User: Which surface of the target does this nanobody cover? The target is the galactitol-specific phosphotransferase enzyme IIB component from Bacillales.

Target: MKKVIVACGGGIATSTLIADKVRQTLDEAGIDYQLTQTTLSELVYEVSDADLIVTSMKVESDFGVPALSGAGFLTGINEKGIKEQIISALSD

Starting nanobody: QVQLVESGGGLVQPGGSLRLSCAASGFTSNILFVAWFRQAPGKEREGVSWLLLSLGLPTYVDSVKDRFTISRHNANNTVYLQMNMLKPEDTAIYYCAALEKGGSPPEPEDYKYWGQGTQVTVSS

Model: It covers a helical face, including the target's Leu40, Leu43, Val44, Tyr45 and Val47, and the loop residues around Ser48 and from Met57 to Val65. Numbering is sequential along each chain. All structures and binding effects here are computed, not measured.

User: Could Ser54Val + Lys101Thr strengthen binding?

Model: Yes, predicted binding improves, making this variant the incumbent. In CDR2, Val54 keeps the backbone hydrogen bonds to the target's Glu60 and Ser61 and adds another to Ser61. In CDR3, Thr101 still rests on the target's Gly64 but leaves Val65. Neither change can be credited alone.

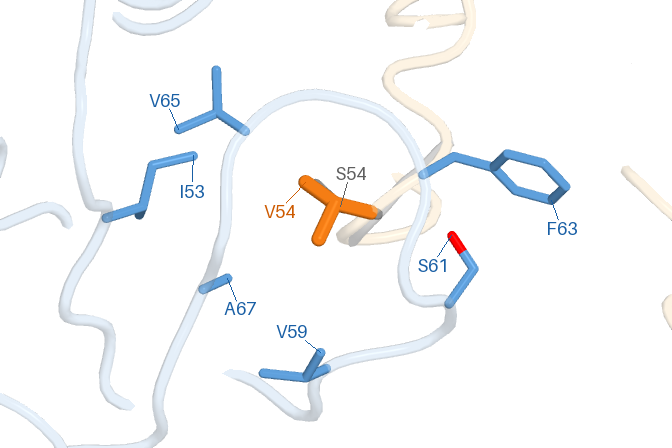
Ser54Val, with the old side chain gray, the new one orange, and target residues including Val59, Ser61 and Ala67 blue. In every panel, a dashed line is a polar contact in that particular model; the text follows the consensus of the predictions, so the two can differ.

User: Assess whether Asn30Tyr + Leu57Ile damages binding.

Model: It does; predicted binding suffers badly, and no reliable pose emerges. In the incumbent, Asn30 of CDR1 only grazes the target's Gly64, while Leu57 of CDR2 lies against its Leu40, Leu43 and Met57. Isoleucine's earlier branching may spoil that hydrophobic fit, but the bulky tyrosine could also be responsible.

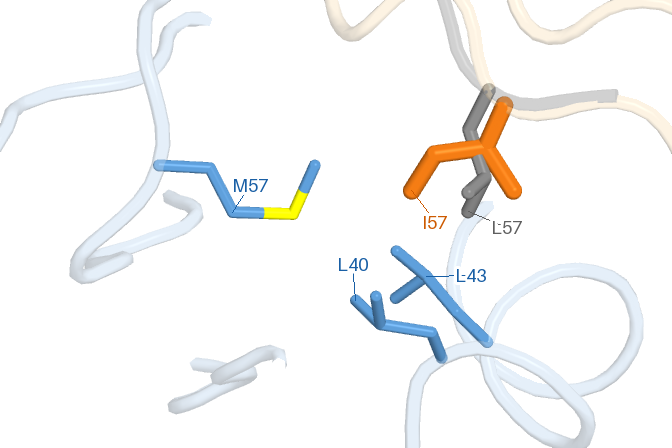
Leu57Ile beside the target's Leu40, Leu43 and Met57.

User: Is Thr28Pro affinity-enhancing, affinity-reducing or affinity-neutral?

Model: Affinity-neutral in the prediction, so the incumbent stays. Either residue at this CDR1 position merely brushes the target's Phe63, so there is probably little contact to lose.

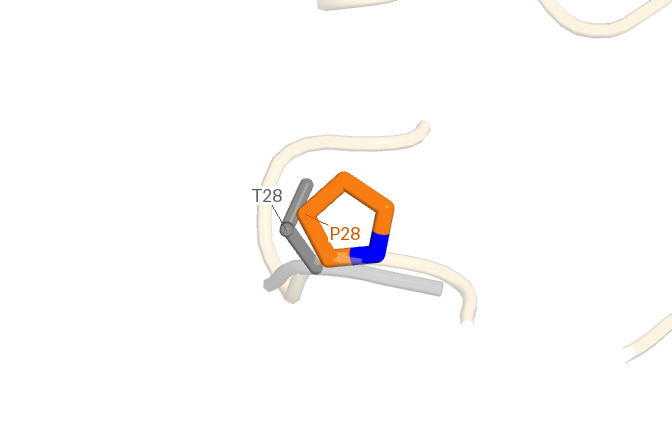
Thr28Pro, with no target residue near enough to draw.

User: What verdict would you give Ser29Lys?

Model: Favourable; modelled binding goes up, and this becomes the incumbent. Lys29 in CDR1 keeps serine's backbone hydrogen bond with the target's Gly64, and now lies against Asp62 and forms a salt bridge with it. A long, positive side chain reaching that acidic residue plausibly explains the gain.

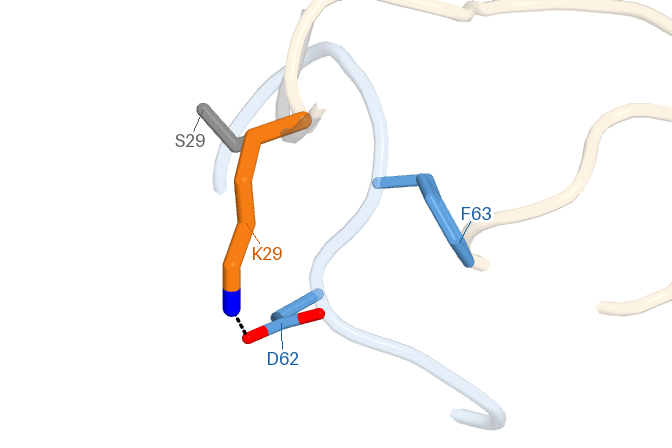
Ser29Lys near the target's Asp62 and Phe63.

User: Could Thr28Met + Leu52Ile boost binding?

Model: No, predicted binding falls sharply, with no dependable pose. Thr28 hardly meets the target, whereas Leu52 in CDR2 sits against the target's Leu43 and Val47. Reshaping that nonpolar contact is the likelier cause, though the pair cannot prove it.

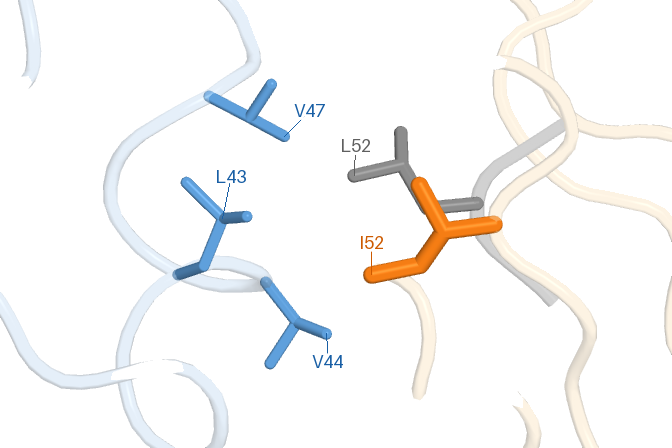
Leu52Ile beside the target's Leu43, Val44 and Val47.

User: Does Val54Ser + Thr101Lys harm binding?

Model: It does; computed binding falls, so the incumbent holds. Both starting residues return. Ser54 keeps the backbone hydrogen bonds but lacks the contact valine makes with the target's Ala67 in the incumbent, while Lys101 regains the target's Val65. The lost nonpolar contact may matter, but the changes are not separated here.

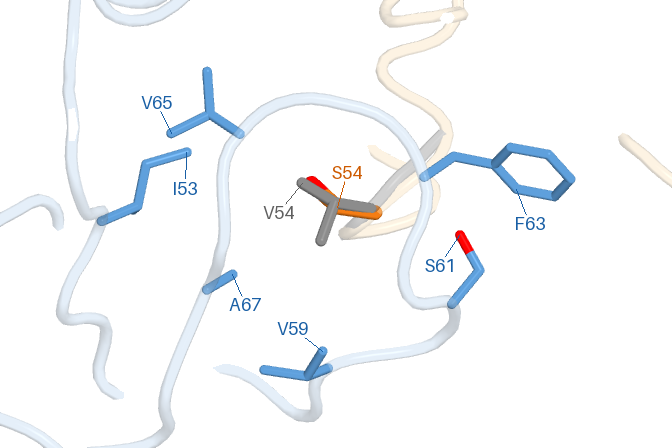
Val54Ser among target residues including Val59, Ser61 and Ala67.

User: How would you categorise Pro106Phe?

Model: As predicted to enhance affinity, and it is carried forward. Proline at this CDR3 position touches the target's Tyr45; phenylalanine reaches both Tyr45 and Val44. The binder's Trp50 and Thr59 lose contact with Val44, but the larger aromatic ring appears to cover this hydrophobic patch well enough to compensate.

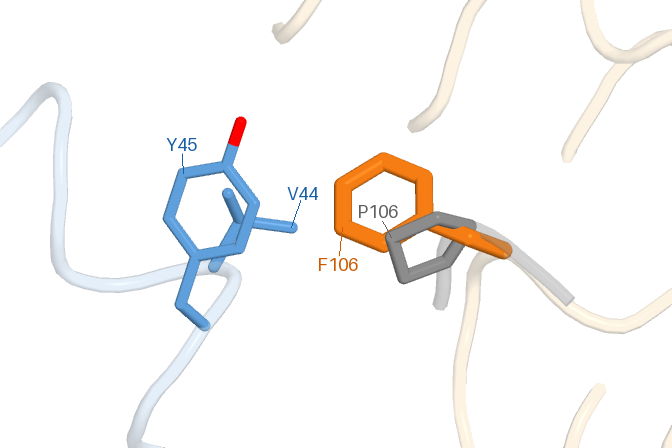
Pro106Phe against the target's Val44 and Tyr45.

User: What is the verdict on Leu52Glu?

Model: Strongly unfavourable; expected binding drops, and no trustworthy pose remains. Glutamate would put a charge where leucine meets the target's Leu43 and Val47. Burying it against side chains that offer no polar partner is probably costly.

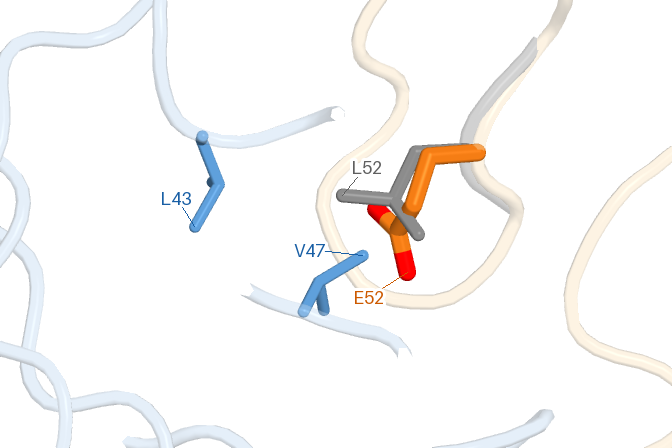
Leu52Glu laid onto the incumbent's pose, near the target's Leu43 and Val47.

User: Could Gly56Tyr improve binding?

Model: No, it is predicted to weaken binding. Gly56 in CDR2 just skims the target's Glu60, and tyrosine presses against it. That added contact does not explain the loss; perhaps the loop needs glycine's backbone freedom.

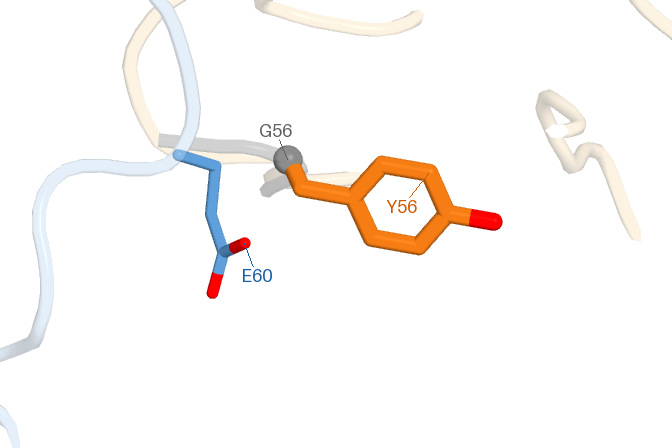
Gly56Tyr beside the target's Glu60.

User: Assess whether Leu32Phe + Leu52Ile hurts binding.

Model: It does; modelled binding suffers heavily. In CDR1, Phe32 keeps leucine's contacts with the target's Val47, Gly64 and Val65 but loses Ser48. Ile52 holds the target's Leu43 but loses Val47, while the binder's Val54 gains Ala67. Both variants containing Ile52 fare badly, suggesting leucine's shape matters, although each includes another change.

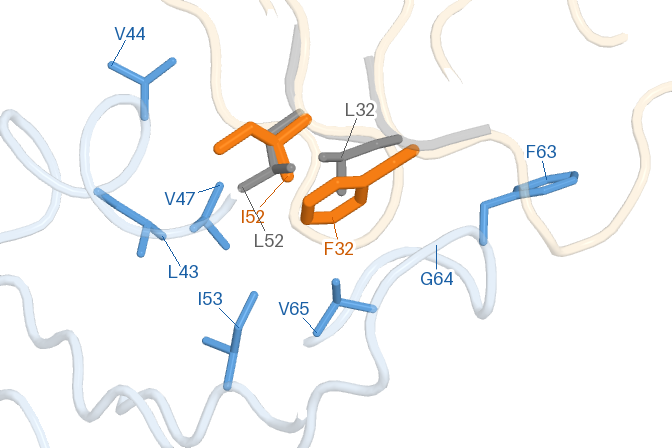
Leu32Phe + Leu52Ile near target residues including Leu43, Val47, Gly64 and Val65.

User: Would you class Phe27Tyr + Leu53Met as enhancing, reducing or neutral?

Model: Affinity-reducing, by prediction. In CDR1, Tyr27 loses phenylalanine's steady contact with the target's Phe63. In CDR2, Met53 keeps Phe63 but loses a backbone hydrogen bond to the target's Ser61. The binder's Val54 gains Phe63 and Ala67 but also gives up a bond to Ser61, and its Ile31 and Leu32 let go of Gly64. The grip on this target loop seems to loosen, through either change or both.

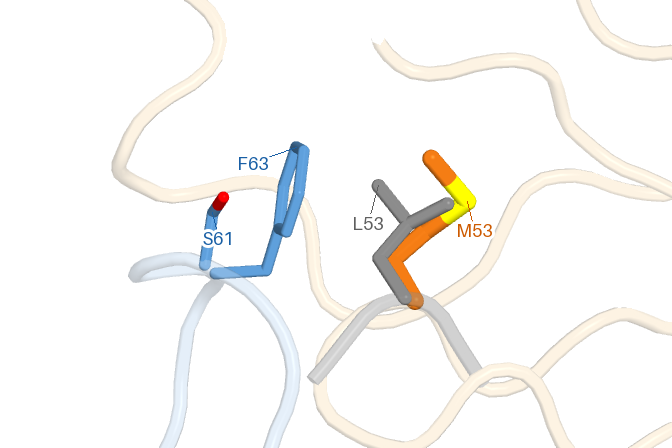
Leu53Met near the target's Ser61 and Phe63.

User: What verdict does Val54Ser get on its own?

Model: Neutral; computed binding is about flat, and valine stays. Serine keeps the backbone pairing with the target's Glu60 and Ser61, losing only the additional bond to Ser61. Valine alone therefore cannot be assumed to explain the earlier paired results.

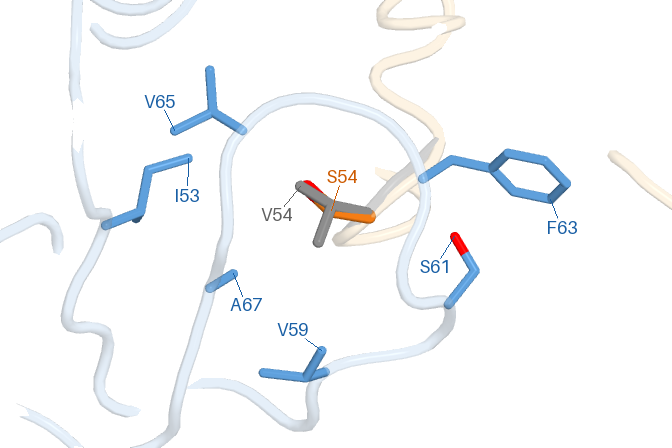
Val54Ser near the target's Val59, Ser61 and Ala67.

User: Could Thr101Asn boost binding?

Model: No, binding is expected to stay level, and the incumbent stands. Threonine rests on the target's Gly64, while asparagine only brushes Gly64 and Val65. That contact seems to contribute little.

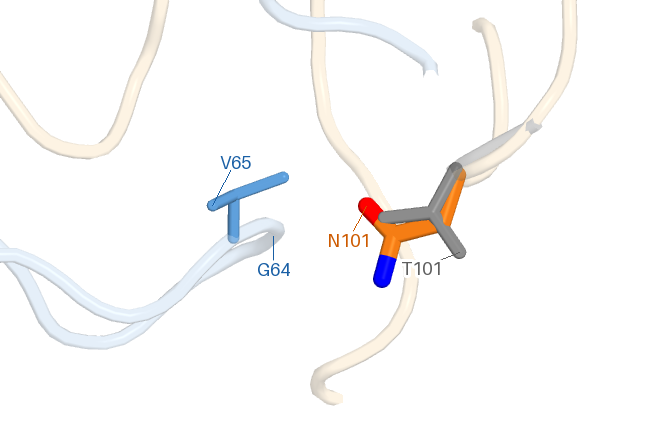
Thr101Asn near the target's Gly64 and Val65.

User: Does Thr28Pro + Thr101Lys damage binding?

Model: It doesn't; predicted binding improves, giving a new incumbent. Pro28 still scarcely touches the target's Phe63, but the binder's Lys29 now lies against it. Lys101 trades the target's Gly64 for Val65 and a hydrogen bond to the backbone of Ala50. Proline alone was neutral earlier, and lysine appeared in a weaker pair without that bond, so the gain may depend on the combination or its surroundings.

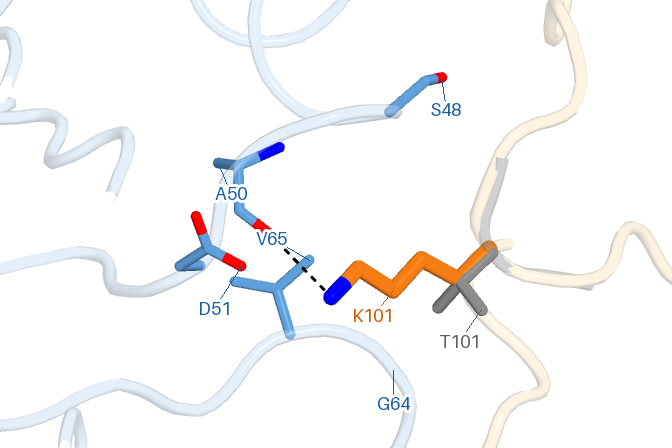
Thr101Lys near target residues including Ser48, Ala50 and Val65.

User: Which category fits Val54Ile?

Model: Strongly affinity-reducing in the model. Isoleucine reaches the target's Ile53 and keeps the backbone bond with Glu60, but loses Ala67 and the bonds to Ser61. The binder's Leu57 also comes away from the target's Leu43 and Met57. Since serine and valine both fit, the extra bulk probably displaces CDR2.

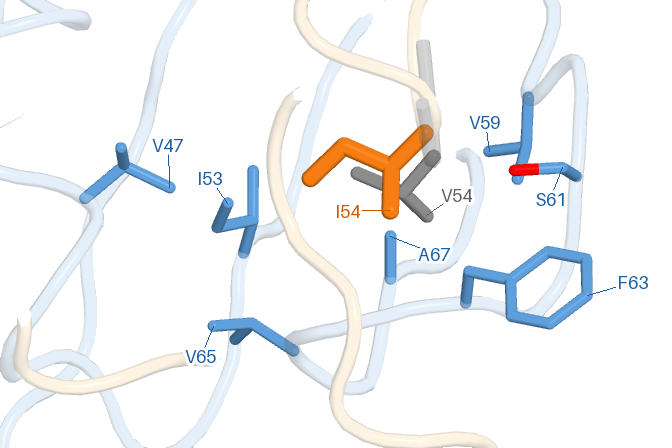
Val54Ile among target residues including Ile53, Ser61 and Ala67.

User: What is your verdict on Phe33Ile + Gly102Leu?

Model: Very unfavourable; predicted binding goes well down. Phe33 in CDR1 covers the target's Val44 and Val47, whereas isoleucine only grazes Val44. Leu102 in CDR3 keeps glycine's backbone bond with the target's Ser48. The binder's Thr59 gains Val44, but its Leu32 loses Ser48 and Gly64, and its Lys101 loses the bond to Ala50. Lost aromatic coverage, crowding in CDR3 or both could be responsible.

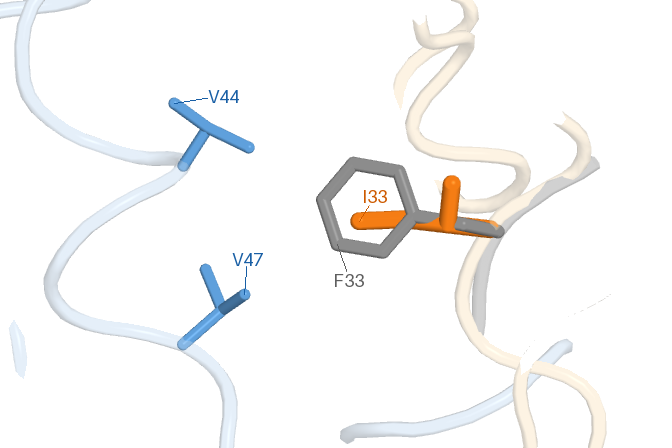
Phe33Ile beside the target's Val44 and Val47.

User: Could Leu55Arg strengthen binding?

Model: No, modelled binding weakens greatly, leaving no convincing pose. Leu55 in CDR2 sits against the target's Val59, and a long, charged arginine probably suits that nonpolar contact poorly.

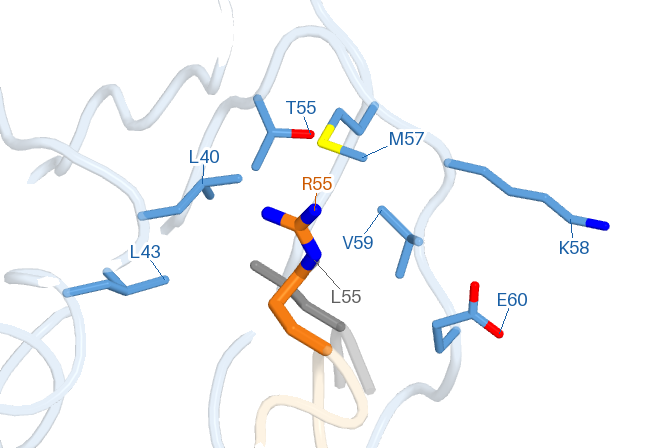
Leu55Arg near target residues including Met57, Lys58, Val59 and Glu60.

User: Which design comes out best, and what does this target want?

Model: The best carries Thr28Pro + Ser29Lys + Ser54Val + Pro106Phe, with Lys101 restored. It is predicted to bind far better than the start, with a confidently modelled interface.

Best design: QVQLVESGGGLVQPGGSLRLSCAASGFPKNILFVAWFRQAPGKEREGVSWLLLVLGLPTYVDSVKDRFTISRHNANNTVYLQMNMLKPEDTAIYYCAALEKGGSPFEPEDYKYWGQGTQVTVSS

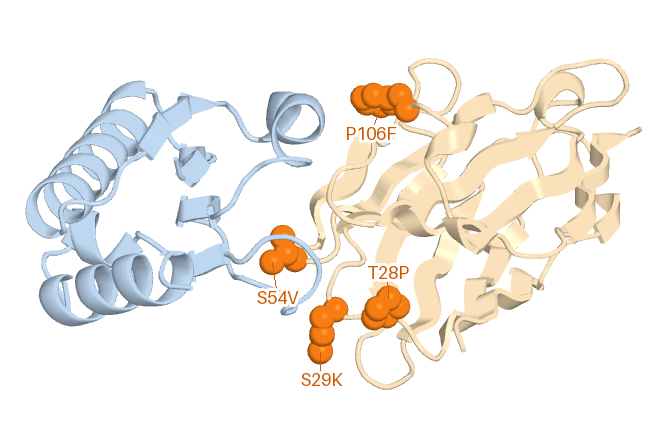
The final complex, with the target pale blue, the binder pale orange and side chains differing from the start as orange spheres.

The predictions favour hydrophobic side chains over the target's helical face: the binder's Leu32, Phe33, Leu52 and Leu57, with an aromatic residue at 106 covering the target's Val44 and Tyr45. Along the target's loop, they favour the binder's Leu55 against Val59, its Phe27 and Leu53 against Phe63, and its Lys29 paired with Asp62. Lys101 is favoured alongside Pro28, though neither earns separate credit.

They also favour preserving backbone hydrogen bonds from CDR1 to the target's Gly64, CDR2 to Glu60 and Ser61, and CDR3 to Ser48. On the binder, that goes with serine or valine at 54 and glycine at 56. The changes to avoid are glutamate at 52, arginine at 55, isoleucine at 54 and tyrosine at 56. Isoleucine at 33, 52 or 57 also looks risky, though that evidence comes only from paired changes.